# Substitutions in an antibody Fv directed at a Bacteroidota phage protein

The target is a phage protein from Bacteroidota, possibly a single domain of it.

Target sequence: MNIKLCYLYRDGANYKRYGKVVFENTSLLPLHKIGTAIIASLIEGEWFYAKKWNLPDLHFDKWDNEIDHDYHEYSGIEETEEQPTQGDISDFLKQISNEH

Starting Fv, with each chain numbered sequentially: VH: QVQLVQSGAEVKKPGSSVKVSCKASGGTLENSLISWVRQAPGQGLEWMGWIIPDLGFTNYAQKFQGRVIITADESSNTAYMELNSLKSEDTAVYYCAKHPIRPKAYKKSSSMFGNVIWGQGTMVTVSS VL: DIVLTQTPLSLPVSLGDQASISCRSSQSFLPNYPPPHVHWYLQKPGQSPKLLIYKTSNRASGVPDRFSGSGSGTDFTLKISRVEAEDLGVYFCSQSGPNGRETFGAGTKLELK

Here is the predicted structure of the unmutated complex.
């Protein structure tokens, strides 16, 4: 089963844009270990920079300096049969744990 | 109640290494982030790095990169911090801290900061 | 790197006084985003730090309600409504950055006059 990661962008006016990506899980990591590793790598257990995680940017088309910012929010993961849009989850987890 | 029990005080010479242990008692290191923080005498707290014991991933402060090695042994419920090439300025109390991560593999996290547990500290003295 | 500046560094009090400790965060330049949270610890002499307040205003389990936290932007405050002898020690604020990196303030020593 592949791993679907769901996330969102919320601007300062509370408008939201949702996204998802799909990873392979060739090492067959348990879902709870994947979730633990992602949460450990978040800012305050909630936020991340999509560019640093190499995830698609969900900002709205027109940047507005009064309400926009660089943070995205993690929503969750689930197992899926959808086709991968990214690489393998284990490489992703290693990358995000080493960021900075 | 979960407790973190650290190894005893050590006296080391410059250029040597120290390895401090941190054992979870009454609980587990799984589903947590284990951080290491030191405090030089009369000074504040300085973050050194962390480990996610579940997968063995680590992150080190730039100041300690190349000198610190943080590991965990799930079978013994123990985390370790090894600091190499010791200098006199490494004299400090070394703490481990456990940040529980409640399983929300498919949902965003609950706060992992509300239940942090600290070990009792390990004094490491580096002198000639 | 985030820098946390605590004031005052030393706070002499009498038992029963109110006490107020400030923590100012250096902030990334991200406009309009809520500032990061801070956490507050008390370290009594010879002991490890103990969590008092997490995510700005939430009391940790077992922490008396005389402790309260508040703040927004770059400015955060810990208040003690009536200082007791067991409250003496050094208070640290902390802030988590990306990837769980933690920054600590220099500390505020709460001590008897």
């Amino acid at each position: 089963m592949n791993i679907k990661l769901c996330y969102l962008y919320r601007d300062g006016a509370n408008y939201k844009r949702y996204g998802k990506v799909v990873f392979e899980n060739t090492s067959l990591l348990p879902l709870h270990k994947i979730g633990t590793a992602i949460i450990a790598s978040l800012i305050e257990g909630e936020w991340f920079y999509a560019k640093k995680w190499n995830l698609p940017d969900l900002h709205f088309d027109k940047w507005d300096n009064e309400i926009d910012h660089d943070y995205h929010e993690y929503s969750g993961i689930e197992e899926t049969e959808e086709q991968p849009t990214q690489g393998d989850i284990s490489d992703f987890l290693k990358q995000i744990s080493n960021e900075h | 109640q979960v407790q973190l029990v650290q190894s005893g005080a050590e006296v080391k010479k410059p250029g040597s290494s120290v390895k401090v242990s941190c054992k979870a008692s009454g609980g587990t290191l799984e589903n947590s982030l284990i951080s290491w923080v030191r405090q030089a005498p009369g000074q504040g707290l300085e973050w050194m790095g962390w480990i996610i014991p579940d997968l063995g991933f680590t992150n080190y402060a730039q100041k300690f990169q190349g000198r610190v090695i943080i590991t965990a042994d799930e079978s013994s419920n123990t985390a370790y911090m090894e600091l190499n090439s010791l200098k006199s300025e490494d004299t400090a109390v070394y703490y481990c801290a456990k940040h529980p991560i409640r399983p929300k593999a498919y949902k965003k996290s609950s706060s992992m900061f509300g239940n942090v547990i600290w070990g009792q500290g390990t004094m490491v003295t580096v002198s000639s | 790197d985030i820098v946390l500046t605590q004031t005052p560094l030393s706070l002499p009090v009498s038992l029963g006084d109110q006490a107020s400790i400030s923590c100012r965060s250096s902030q990334s330049f991200l406009p309009n985003y809520p500032p990061p949270h801070v956490h507050w610890y008390l370290q009594k002499p010879g002991q490890s730090p103990k969590l008092l307040i997490y995510k700005t205003s939430n009391r940790a389990s077992g922490v008396p309600d005389r402790f309260s936290g508040s703040g927004s932007g770059t400015d955060f405050t810990l208040k003690i409504s009536r200082v007791e002898a067991e409250d003496l020690g050094v208070y640290f604020c902390s802030q988590s950055g990306p990837n769980g990196r933690e920054t600590f303030g220099a500390g505020t020593k709460l001590e008897l006059k």

Every structure and statement about binding here comes from computation, not experiment.

## Mutant 1

Light Ser96 to Lys improves predicted affinity and becomes the running best. This CDR-L3 position keeps its backbone hydrogen bond to target Glu44, and a positive charge plausibly suits that acidic loop, although no salt bridge appears. Elsewhere, heavy Lys104 and light Asn32 gain hydrogen bonds to target Tyr74 and Tyr49, respectively, while light Tyr33 leaves target His69.

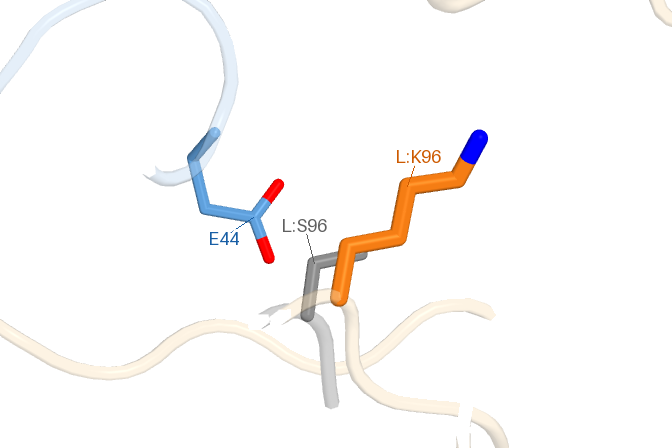
Light Ser96 to Lys beside target Glu44, with the old side chain gray, the new one orange and target residues blue. In every panel, a dashed line is a polar contact in that particular model; the text counts only contacts that most of the models share.

## Mutant 2

The heavy Leu33 to Ile mutant is indistinguishable from the running best in predicted binding and is not kept. Both isomers pack against helical target Ala40 from CDR-H1, suggesting that either hydrophobic shape serves.

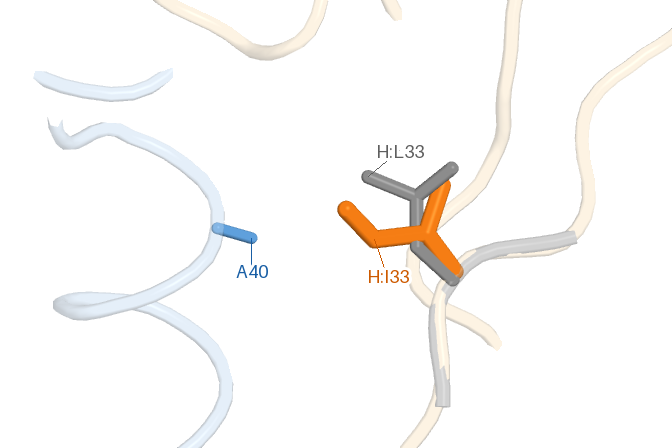
Heavy Leu33 to Ile beside target Ala40.

## Mutant 3

Heavy Ser109 to Gly likely makes binding neither tighter nor looser, so Ser stays. In CDR-H3, the serine has no stable target contact and the glycine only grazes target Ile39, so little appears to be at stake.

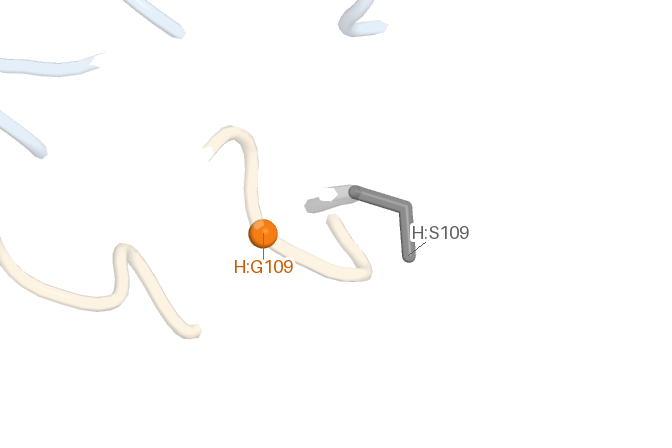
Heavy Ser109 to Gly, with no target residue close enough to draw.

## Mutant 4

With heavy Phe57 to Asp, predicted affinity falls sharply, and the substitution is dropped. The CDR-H2 ring lies against helical target residues Leu93, Lys94 and Ser97, whereas Asp holds no lasting contact. The pose shifts, and CDR-L1 loses contacts with target Ile43, Tyr49 and Asp70. A small carboxylate probably cannot replace the broad nonpolar surface that seats the Fv.

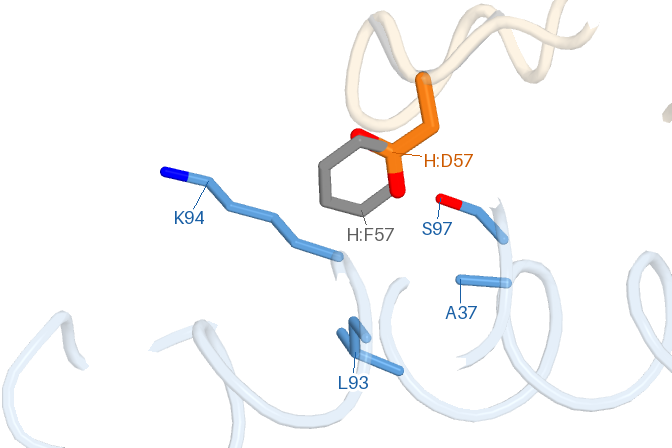
Heavy Phe57 to Asp with target Ala37, Leu93, Lys94 and Ser97.

## Mutant 5

The heavy Pro103 to Ser mutant matches the running best in modelled binding and is set aside. The CDR-H3 proline rests on helical target His32 and Gly35, and serine gives up both contacts. This packing therefore seems dispensable.

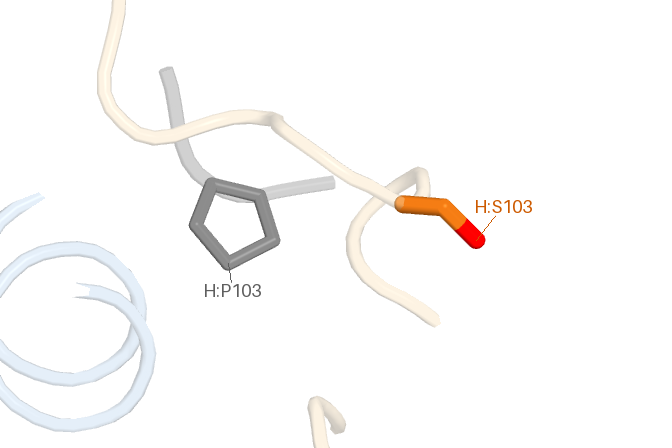
Heavy Pro103 to Ser, with the old binder laid onto the new pose and no target residue within drawing range.

## Mutant 6

Heavy Lys104 to Glu is expected to leave binding about as tight, and Lys is retained. The CDR-H3 lysine packs against target Tyr74 and hydrogen-bonds to its backbone; glutamate does neither. These contacts also vanish harmlessly in mutants 2, 3 and 5, so they are unlikely to explain the gain in mutant 1.

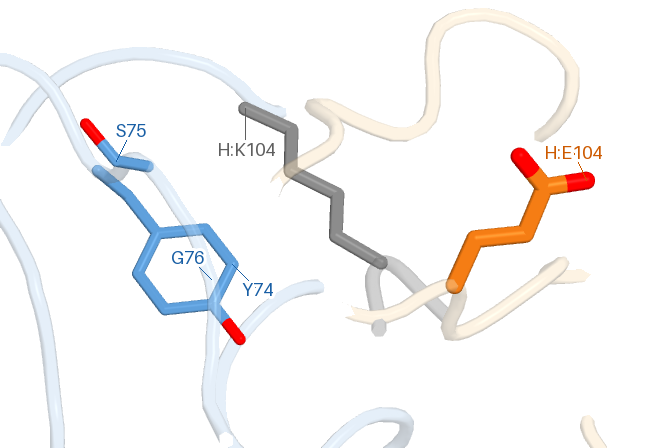
Heavy Lys104 to Glu near target Tyr74, Ser75 and Gly76.

## Mutant 7

Heavy Leu55 to Lys greatly worsens predicted affinity and is discarded. The CDR-H2 leucine packs against helical target Lys33, but the mutant cannot be placed reliably on the target, so its contacts are unknown. Replacing nonpolar packing with a like charge beside Lys33 is a plausible cause.

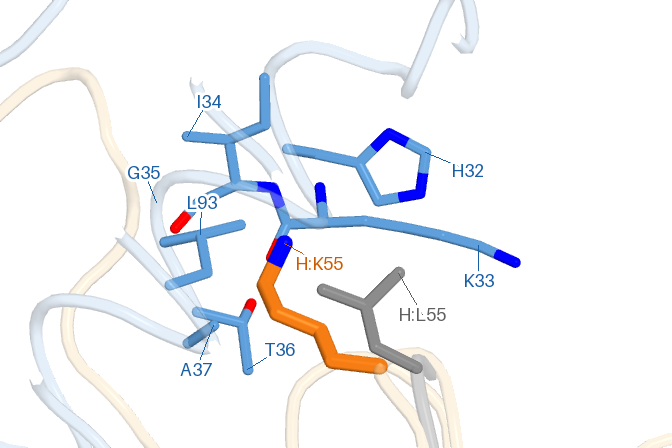
Heavy Leu55 to Lys, laid onto the earlier design's pose, near target residues including Lys33, Thr36, Ala37 and Leu93.

## Mutant 8

The light Gly100 to Ser mutant shows superior predicted binding and becomes the running best. In CDR-L3, glycine only brushes target Ala40 and Leu42. Serine hydrogen-bonds to the Ala40 backbone through both its main chain and its side chain, and neighboring light Asn99 gains packing on target Ser41. A small hydroxyl appears well suited to the exposed backbone where this helix ends.

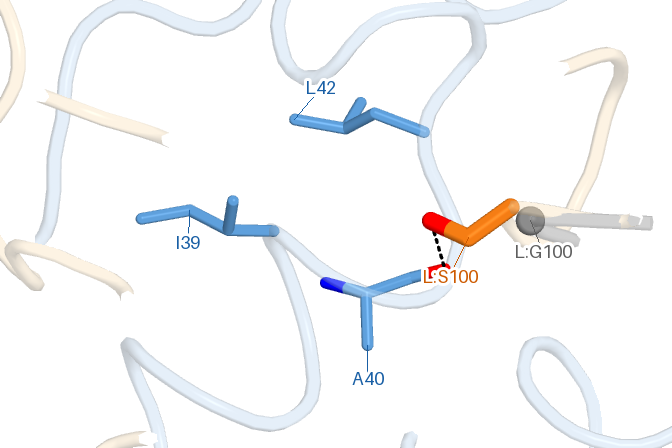
Light Gly100 to Ser with target Ile39, Ala40 and Leu42.

## Mutant 9

Heavy Leu33 to Glu likely makes a far looser binder and is not adopted. Leucine now touches target Ala40 only lightly. Glutamate instead forms a salt bridge with target Lys16 and a hydrogen bond to Tyr18, but in a shifted pose where heavy Ile52 and Phe57 leave target Ala37. Since Ile is tolerated here, the charge probably disrupts a hydrophobic seat, and the new polar contacts do not compensate.

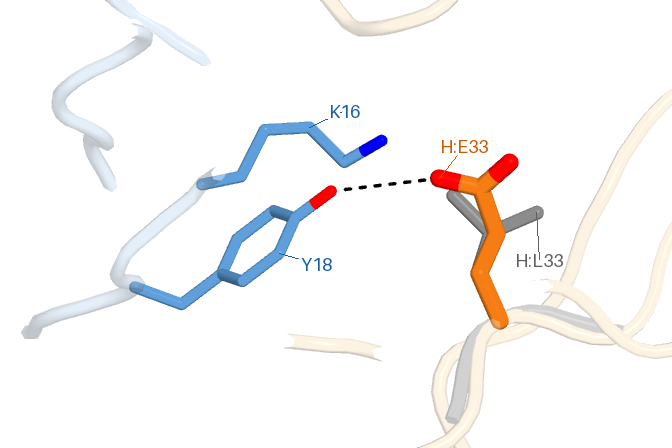
Heavy Leu33 to Glu with target Lys16 and Tyr18, the old binder laid onto the new pose.

## Mutant 10

Light Gln95 to Arg lowers predicted affinity, so Gln stays. Both residues make only marginal contact with target Glu44 from CDR-L3, and the added charge yields no salt bridge. The cost may be indirect: light Asn32 loses target Asp70, while light Tyr33 moves from target Ile43 to Arg10, His69 and Glu73.

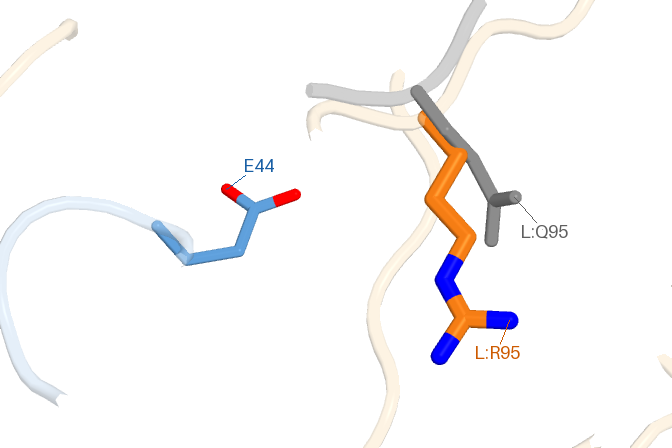
Light Gln95 to Arg beside target Glu44.

## Mutant 11

The heavy Tyr106 to Ile mutant is comparable to the running best in computed binding and is not carried forward. Neither side chain engages the target consistently, which fits a permissive CDR-H3 position.

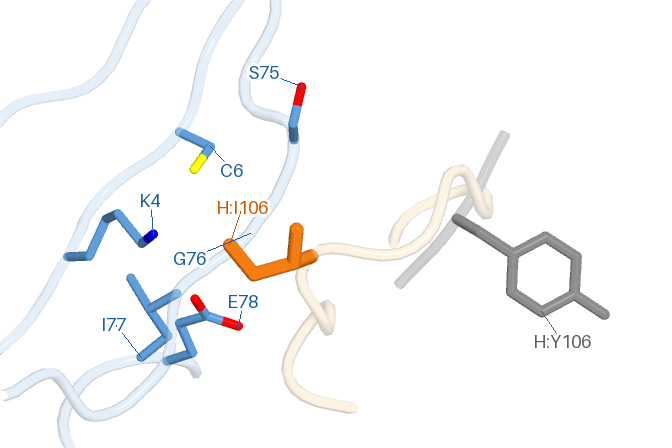
Heavy Tyr106 to Ile near target Lys4, Cys6 and Ser75 through Glu78, the old binder laid onto the new pose.

## Mutant 12

Light Asn99 to Gln likely neither tightens nor loosens binding, and Asn remains. Both CDR-L3 amides pack against target Ser41 and Glu99, pair backbone to backbone with Ser41, and hydrogen-bond to the Ile96 backbone. Glutamine also reaches the backbone of target Ser97 and Glu99, and heavy Lys108 forms a salt bridge with target Glu73, with no evident benefit.

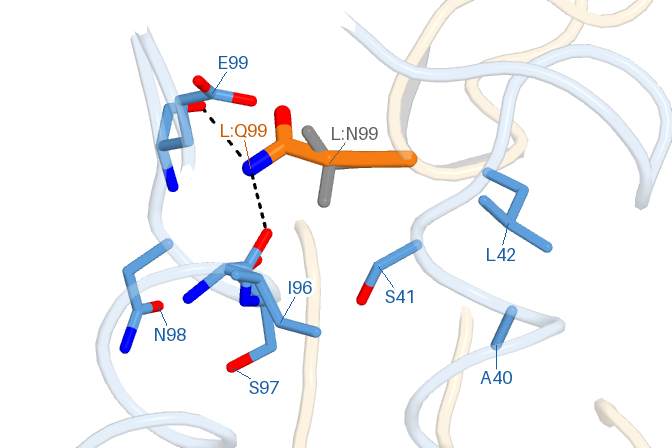
Light Asn99 to Gln among target Ala40 through Leu42 and Ile96 through Glu99.

## Mutant 13

With light Tyr33 to Phe, predicted affinity worsens, and Tyr is kept. The CDR-L1 tyrosine packs against target Ile43, whereas phenylalanine lies against His69. Light Asn32 also loses its packing on target Asp70, and light Asn99 on Ser41. The hydroxyl may help position the loop, but it makes no hydrogen bond to the target in the running best, so this explanation is tentative.

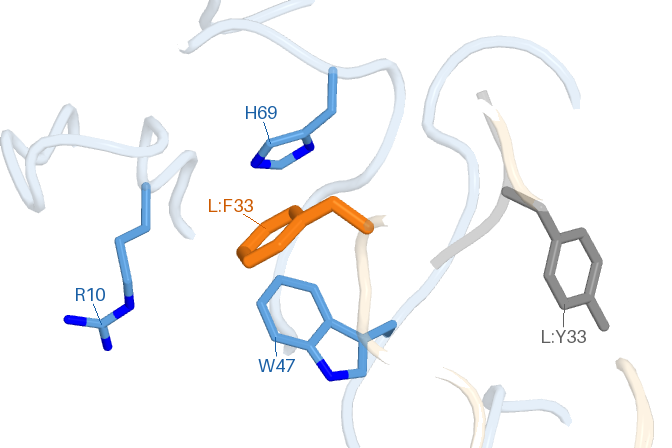
Light Tyr33 to Phe with target Arg10, Trp47 and His69, the old binder laid onto the new pose.

## Mutant 14

The light Asn99 to Asp mutant is far inferior to the running best in predicted binding and is dropped. The hydrogen bonds to target Ser41 and Ile96 give way to glancing contacts. Unlike Asn and Gln, the Asp side chain cannot donate a hydrogen bond to a backbone carbonyl, and it brings negative charge near target Glu99. Either could explain the loss.

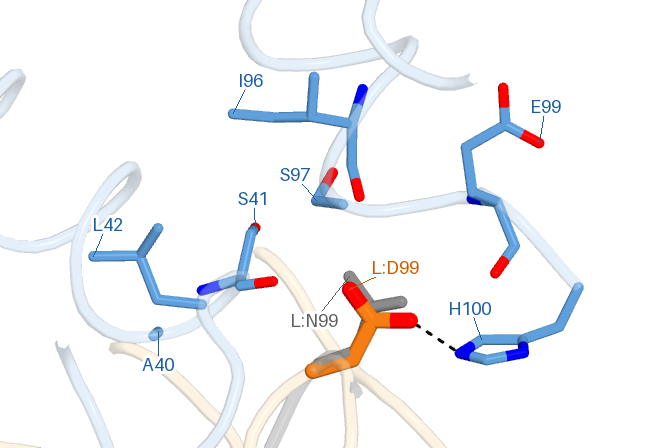
Light Asn99 to Asp among target residues including Ser41, Ile96, Glu99 and His100.

## Mutant 15

Heavy Lys108 to Ser likely makes a tighter binder and becomes the running best. Neither the lysine it replaces nor the serine has a persistent target contact from this CDR-H3 position, so the contacts do not explain the gain.

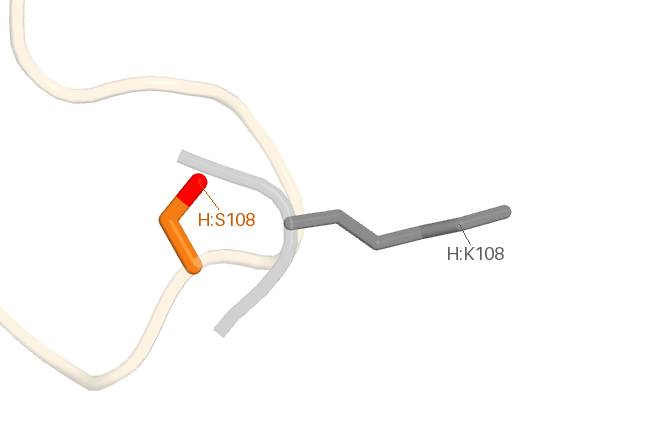
Heavy Lys108 to Ser, with the old binder laid onto the new pose and no target residue near enough to show.

## Mutant 16

Heavy Tyr106 to Ile, now alongside heavy Ser108, leaves predicted affinity about the same and is not kept. As in mutant 11, neither residue holds a stable contact with the target.

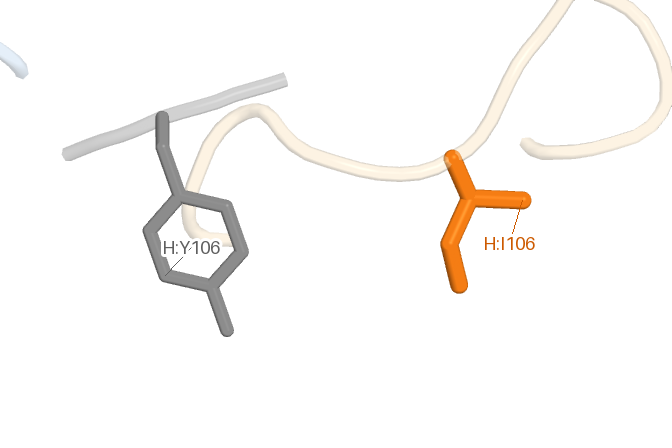
Heavy Tyr106 to Ile, with the old binder laid onto the new pose and no target residue drawn.

## Final design and target preferences

The best design is mutant 15, which combines light Ser96 to Lys, light Gly100 to Ser and heavy Lys108 to Ser. It is predicted to bind far better than the starting Fv, with a confidently modelled interface.

Final sequence: VH: QVQLVQSGAEVKKPGSSVKVSCKASGGTLENSLISWVRQAPGQGLEWMGWIIPDLGFTNYAQKFQGRVIITADESSNTAYMELNSLKSEDTAVYYCAKHPIRPKAYKSSSSMFGNVIWGQGTMVTVSS VL: DIVLTQTPLSLPVSLGDQASISCRSSQSFLPNYPPPHVHWYLQKPGQSPKLLIYKTSNRASGVPDRFSGSGSGTDFTLKISRVEAEDLGVYFCSQKGPNSRETFGAGTKLELK

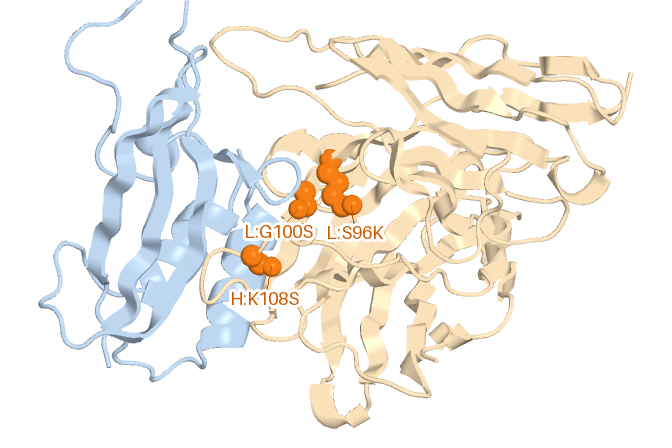
The final complex, with the target pale blue, the binder pale orange and the side chains that differ from the start as orange spheres.

On the target's helices, the predictions favor hydrophobic heavy-chain side chains: Leu or Ile at 33 against target Ala40, Leu55 against target Lys33, and Phe57 against target Ala37, Leu93, Lys94 and Ser97. The charged replacement tried at each is strongly disfavored.

Along target Ala40 to Glu44, they favor light-chain hydrogen bonds to the backbone, with Lys at 96, a neutral amide at 99 and Ser at 100. Light Tyr33, against target Ile43, is preferred to Phe. Asp at light 99 and Arg at light 95 are best avoided, and the latter shows that an opposite charge near target Glu44 is not enough by itself.

In CDR-H3, heavy positions 103, 104, 106 and 109 tolerate the substitutions tried, while the predictions prefer Ser to Lys at 108 for reasons the contacts leave open.